User: The target is the crossover junction endodeoxyribonuclease RuvC from Gammaproteobacteria: MTTIILGIDPGTNITGYGIVELSNEGSLKYIHHEIIKTGLKNKYTKKLSVIFQTTQKIIEKFNPNHVAIESVFFSVNAGTAIKLGQARGAAICACGNHELNIYEYSPRKVKLILTDNGASDKIELQRNVKKTLNIRRELEIDASDALAVAICHAIIFNEDKNNTNSI

The starting design is an 88-residue minibinder: SEDEEALARLRALFAAIEAVNSQPLSDEERDAKIRALKRELEEAADEVGPIYRIGYYDDPAAAAGGSGEGVPLGVKVELIPVPDEDDQ

Predicted complex (target, then binder):
């Protein structure tokens, strides 16, 4: 039985989604990606509502088994950090409505798992995503990050289920 | 009105982006065209303030011409419908 993984890179102005399929044999297949842009002029509450609604529609369309979400990277601006956390909460609420298991990964963890370097830059991370999923074209950064967190979860989950635990 | 003209430009940009999907271009040429049109789209969208998504055509079975290789991704752009609210 395959595992469909939805990756989410939340943001108030741009939220990214990536979907991959992990086979029982451990192979990864690209399914889908998109971003939403909420526009600078829109009310903040509208932006959160759209993130919630879009996440629900993606879950309903693709029926993921697992959700992987990237952690919010804190900045020196507390107001920005709070808004990013609220955007993340809107996506998480949509997942909770569908009783999905949510797995959280830091940006450093995602980079480490995908590139063996927790400090790799965004360009190297995107290159790895494209190579892993056999994508030939340029990706939006937020969609690439969403695919990256999904791949990260797939690798970790596959290792755990294939771990013989010698004892 | 200016809003109507901005919306018309925005719809024309949506159509132009999706039209690139069927052009016989190299991947590099296609990416360059899409990048330029997306920049114009962002500028136009800032004037009107729509909510929209940029998705990708990603079904290998639907893109049968790409057998044996990764699916060449087409770009889809659409407005996210937002129910009307009472004017405030």
């Amino acid at each position: 039985m395959t595992t469909i993984i939805l990756g989410i890179d939340p943001g108030t102005n741009i939220t990214g989604y990536g979907i991959v399929e992990l086979s029982n044999e451990g192979s990864l297949k690209y399914i889908h990606h998109e971003i939403i842009k909420t526009g600078l002029k829109n009310k903040y509450t509208k932006k959160l509502s759209v993130i919630f609604q879009t996440t629900q529609k993606i879950i309903e369309k693709f029926n993921p088994n697992h959700v992987a979400i990237e952690s919010v990277f804190f900045s020196v601006n507390a107001g920005t950090a709070i808004k990013l956390g609220q955007a993340r909460g809107a996506a998480i609420c949509a997942c909770g409505n569908h009783e999905l298991n949510i797995y959280e990964y830091s940006p450093r963890k995602v980079k480490l798992i995908l590139t063996d370097n927790g400090a790799s830059d965004k360009i190297e991370l995107q290159r790895n995503v494209k190579k892993t999923l056999n994508i030939r074209r340029e990706l939006e950064i937020d969609a690439s990050d969403a695919l990256a967190v999904a791949i990260c979860h797939a690798i970790i989950f596959n290792e755990d289920k294939n771990n013989t635990n010698s004892i | 009105s200016e809003d109507e003209e901005a919306l018309a430009r925005l719809r024309a940009l949506f159509a132009a982006i999706e039209a690139v999907n069927s052009q016989p271009l190299s991947d590099e040429e296609r990416d360059a065209k899409i990048r330029a049109l997306k920049r114009e789209l962002e500028e136009a969208a800032d004037e009107v303030g729509p909510i929209y998504r940029i998705g990708y055509y990603d079904d290998p079975a639907a893109a049968a011409g790409g057998s044996g290789e990764g699916v060449p991704l087409g770009v889809k752009v659409e407005l996210i419908p937002v129910p009307d609210e009472d004017d405030q």

Where does it sit?

Reply: The binder's first strand pairs with the target strand running from H33 to K37. Its second helix faces the target's charged R136 to E140 loop, while binder I51 and I80 rest against a target helix at V50. All structures and binding effects here come from evaluating computed interfaces, not from measurement.

User: If the starting design acquires Y56T, which way is binding expected to move?

Reply: Sharply downward, most likely. Binder Y56 pairs with the backbone of target H33, lies against H33 and E140, and hydrogen-bonds to E140. With threonine, no reliable binding arrangement emerges, suggesting that the large ring helps secure the strand.

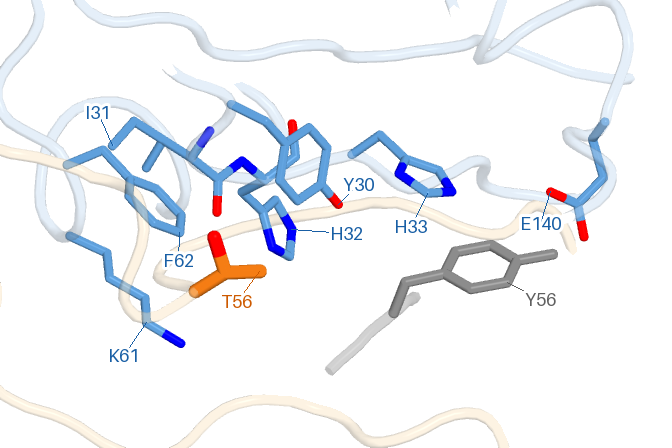
Y56T overlaid on the earlier pose near target H33 and E140, with the old side chain gray, the new one orange and target residues blue. In every panel, a dashed line is a polar contact in that particular model; the text follows the consensus of the predictions, so the two can differ.

User: What does D31Q do to predicted affinity?

Reply: It greatly reduces predicted affinity. Binder D31, on the second helix, forms a salt bridge with target R137 and a hydrogen bond to the E138 backbone. The glutamine variant cannot be placed with confidence, plausibly because the negative charge is gone.

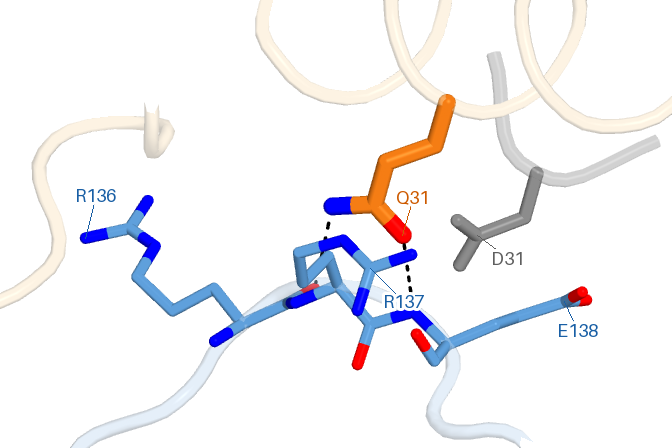
D31Q beside target R136, R137 and E138.

User: Would V75D be a stronger or weaker candidate?

Reply: Far weaker, the predictions suggest. Binder V75, on the second strand, has no steady target contact, yet aspartate leaves the complex poorly defined. The contacts don't explain this; a charge here may disturb the binder's fold.

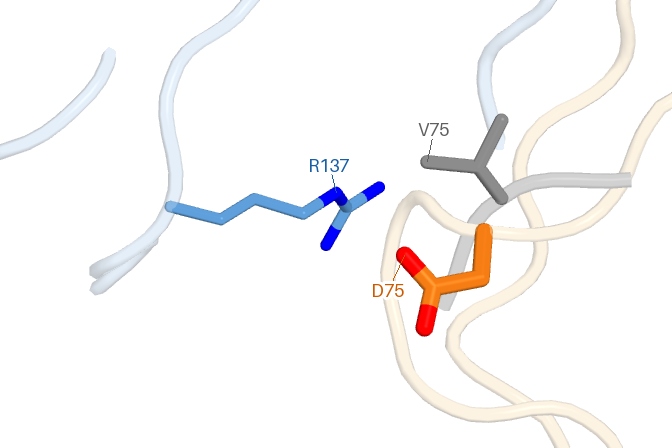
V75D with target R137.

User: Suppose the design acquires G49N. Where does binding go?

Reply: Upward, by prediction. In a binder loop, glycine offers only a backbone hydrogen bond to target N42. Asparagine nestles against target G39 and K41 and hydrogen-bonds to N42 and the L40 and K41 backbones. That apparently outweighs contacts lost by binder E47 and I51, and G49N is carried forward.

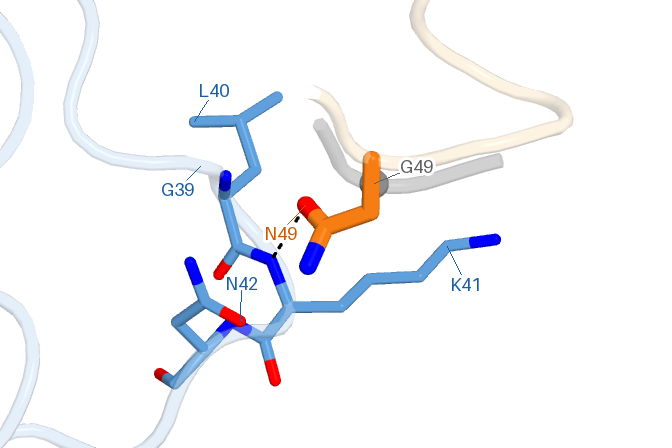
G49N beside target G39, L40, K41 and N42.

User: What is the effect of D31Y+L73Q?

Reply: Computed affinity falls steeply. Tyrosine still touches target R137 but loses the salt bridge and the hydrogen bond to E138. Binder L73, on the second strand, lies against target Y30, H33, I135 and R137, whereas glutamine holds no lasting contact. Either loss could be responsible.

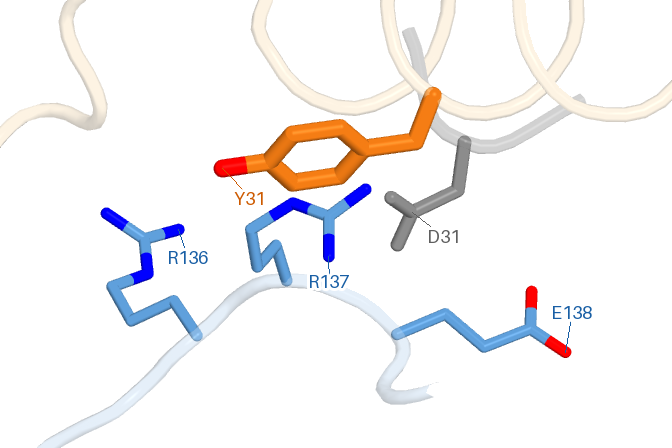
D31Y with target R136, R137 and E138.

User: Is Y52R a stronger or weaker candidate?

Reply: Much weaker, as modelled. Binder Y52 pairs backbone to backbone with target K37 and leans against it. Arginine yields no dependable complex, perhaps because it replaces an aromatic surface with a positive charge near that lysine.

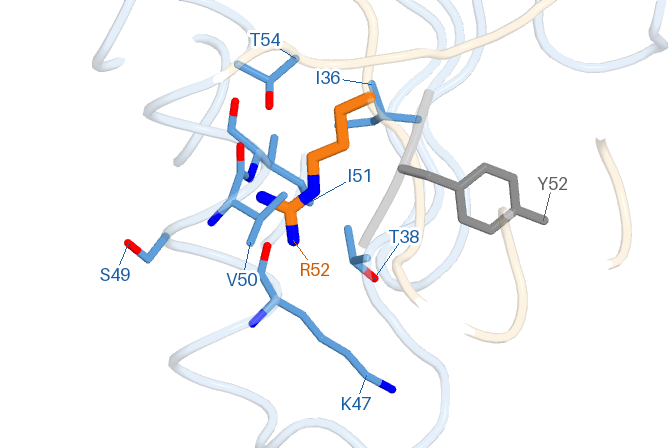
Y52R overlaid on the earlier pose near target I36, T38 and V50.

User: If the best design so far acquires G55L+D58P, which way does binding move?

Reply: Upward is the prediction. On the first strand, binder G55 only grazes the target, while leucine settles against target H32 and E34. Binder D58 has no steady contact, while proline meets target Y30. The added packing probably helps, though neither substitution can be credited alone. Both are kept.

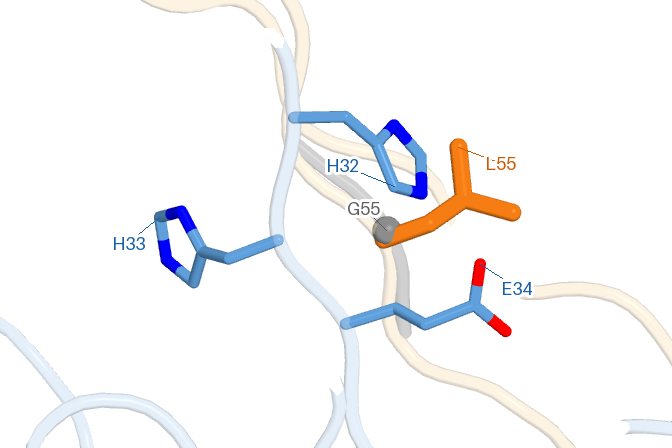
G55L beside target H32, H33 and E34.

User: What does V71D do?

Reply: It markedly lowers expected affinity. Binder V71, in a loop, makes a backbone hydrogen bond with target N134. Aspartate loses that bond and merely brushes target N134 and R136, so it may shift the loop.

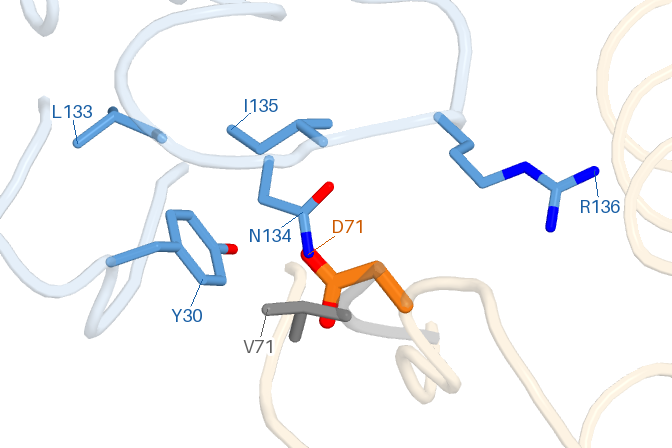
V71D near target Y30, N134 and R136.

User: Would Y56F+V75E be stronger or weaker?

Reply: Far weaker in the predictions, with no trustworthy placement. Binder Y56 lies on target H33, and binder V75 just reaches target R137. Losing the tyrosine hydroxyl, charging the valine position, or both could be the cause.

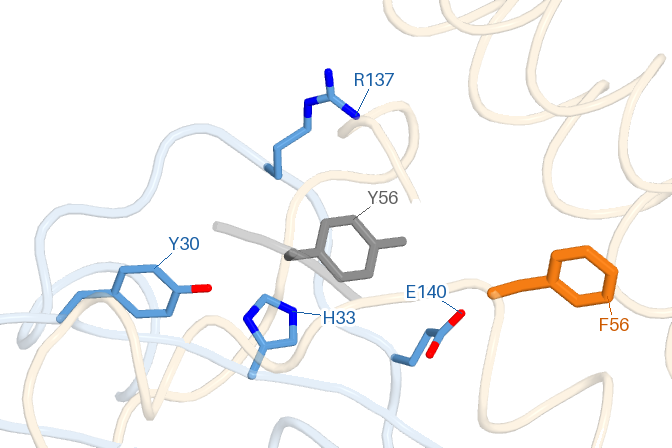
Y56F overlaid on the earlier pose near target Y30, H33, R137 and E140.

User: With L55V+L79P, where does binding go?

Reply: Down, by prediction. The shorter valine keeps contact with target E34 but no longer reaches H32. Binder position 79 has no steady target contact either way, although proline could disrupt the second strand. The two effects cannot be separated.

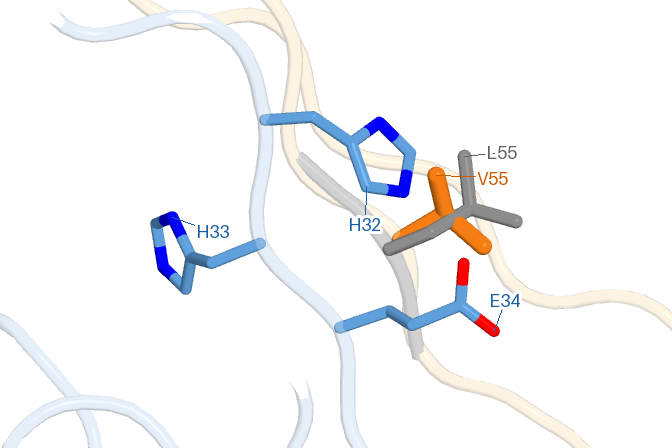
L55V with target H32, H33 and E34.

User: How does E42V+Y56N affect affinity?

Reply: Modelled affinity drops heavily, and no clear bound arrangement remains. Valine cannot reproduce the salt bridge from binder E42 to target K37, and asparagine lacks the ring that covers target H33. Both may matter.

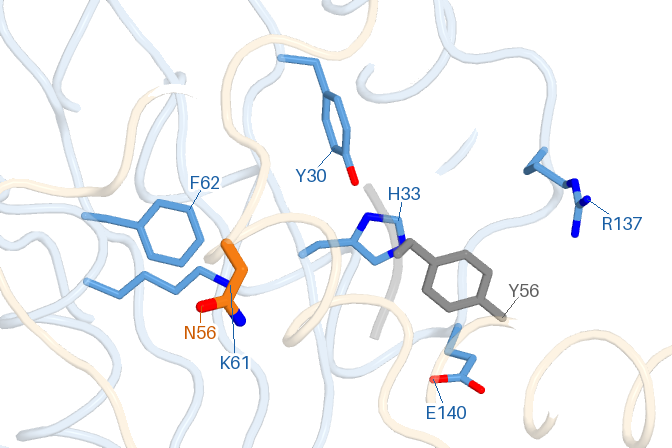
Y56N overlaid on the earlier pose near target Y30, H33 and E140.

User: Does P81F make a stronger or weaker candidate?

Reply: Stronger, the predictions suggest. Binder P81, on the second strand, scarcely reaches target Q53. Phenylalanine rests against target K46, presumably using the hydrocarbon part of the lysine. Binder R53 also gains contact with target T54, while binder N49 gives up target G39 and L40. P81F joins the best design so far.

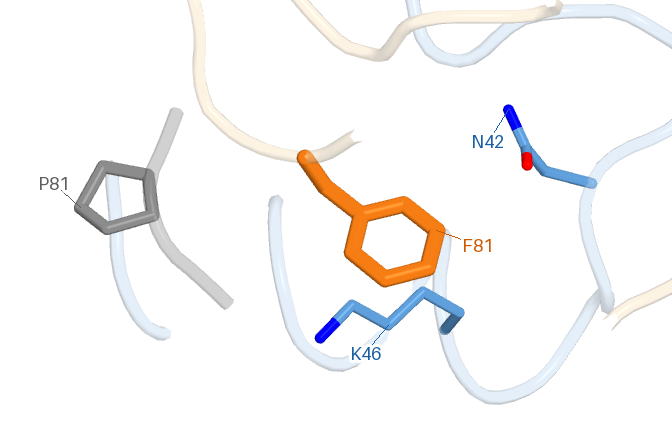
P81F near target N42 and K46, with the old binder overlaid on the new pose.

User: If that design acquires E69D, which way does binding move?

Reply: Probably nowhere; the prediction stays about flat. Either acid in this binder loop forms a salt bridge with target R136, so charge seems to matter more than length. Aspartate adds a backbone hydrogen bond to target N134 without clear benefit, and E69 stays.

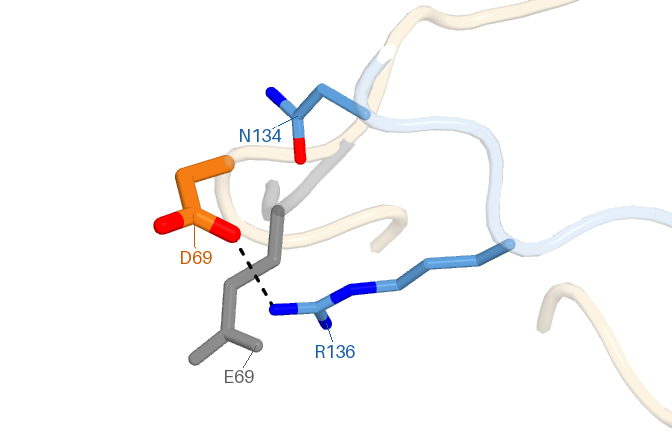
E69D with target N134 and R136.

User: What does K38R+I54L do?

Reply: It cuts predicted affinity severely, leaving the binder's position uncertain. Binder K38 forms a salt bridge with target E140, and binder I54 pairs with and presses against target I35. Both substitutions preserve chemical character, so shape probably matters at one or both sites.

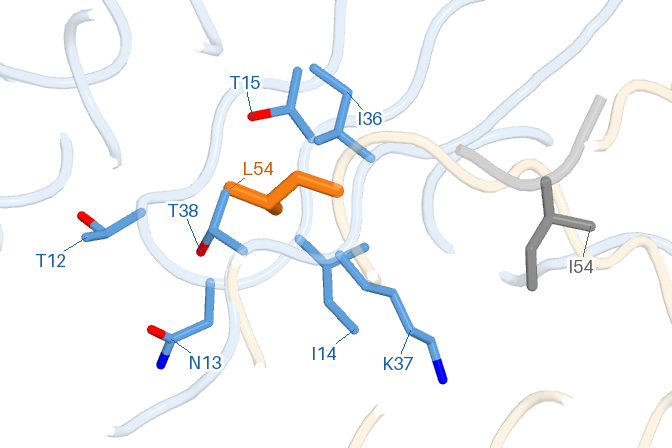
I54L overlaid on the earlier pose near target I36, K37 and T38.

User: Is Y56N+E69D stronger or weaker?

Reply: Far weaker, as computed, with no convincing complex. Since E69D alone is about neutral and keeps its bridge to target R136, the likely cause is Y56N, which removes the ring lying on target H33.

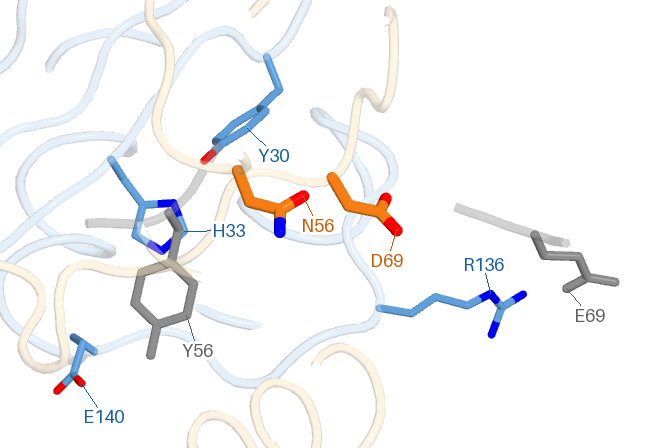
Y56N+E69D overlaid on the earlier pose near target Y30, H33, R136 and E140.

User: Suppose the best design so far takes E42S. What happens to binding?

Reply: It is expected to fall a long way. Binder E42, on the second helix, forms a salt bridge with target K37, while the short, neutral serine makes no stable contact. Nearby contacts shift too, but the lost charge pair is the simplest explanation.

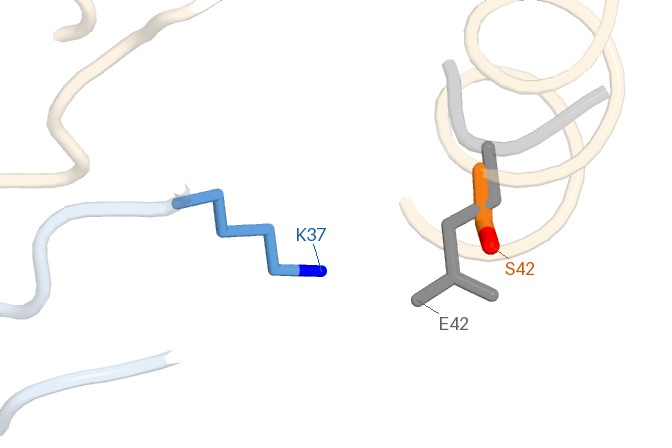
E42S with target K37.

User: What does G74Y do to affinity?

Reply: It reduces predicted affinity. Neither residue at this second-strand position steadily touches the target. Binder V71 loses its packing against target N134, hinting at an indirect effect, but the contacts give no firm explanation.

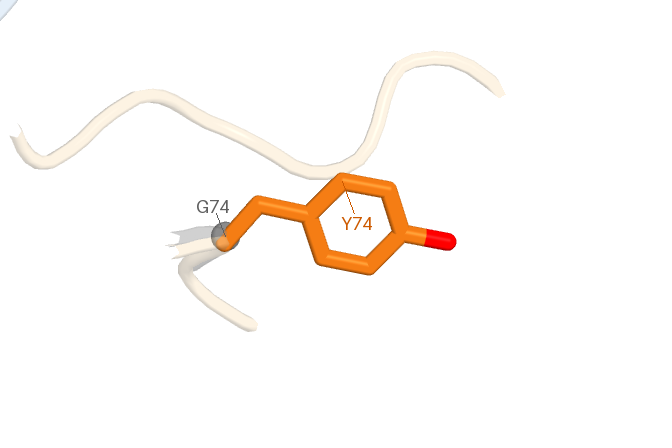
G74Y, with no target residue close enough to be drawn.

User: Would F81Y be a stronger or weaker candidate?

Reply: Neither; it is predicted to be about equivalent. Both rings lie against target K46, and tyrosine also reaches N42. The shared aromatic surface appears sufficient, so F81 stays.

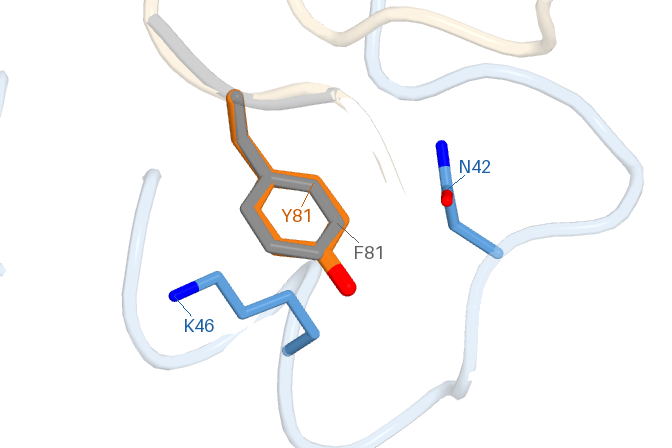
F81Y beside target N42 and K46.

User: Which design is best overall?

Reply: The one carrying G49N+G55L+D58P+P81F, predicted to bind far better than the start, with a confidently modelled interface: SEDEEALARLRALFAAIEAVNSQPLSDEERDAKIRALKRELEEAADEVNPIYRILYYPDPAAAAGGSGEGVPLGVKVELIFVPDEDDQ

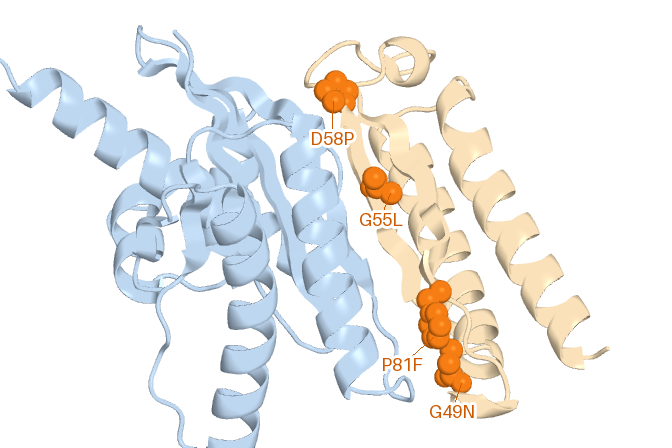
The whole final complex, with the target pale blue, the binder pale orange and the side chains that differ from the start as orange spheres.

User: What does this target want from a binder?

Reply: The predictions favor a strand that pairs with target H33, I35 and K37 through binder Y56, I54 and Y52, with tyrosine retained at 52 and 56. Around it they favor complementary charges: binder D31 facing target R137, binder E42 facing target K37, and either acid at binder 69 facing target R136.

At the edges, they favor asparagine at binder 49 for the target loop around K41, an aromatic ring at 81 for target K46, and leucine at 55 together with proline at 58 for target H32, E34 and Y30.

They disfavor neutralizing binder D31 or E42, shrinking Y56, putting arginine at 52, placing acids at 71 or 75, and replacing G74 with tyrosine. Binder K38, I54, L73 and L79 change only within unfavorable pairs, so keeping them is prudent, though their individual importance is unresolved.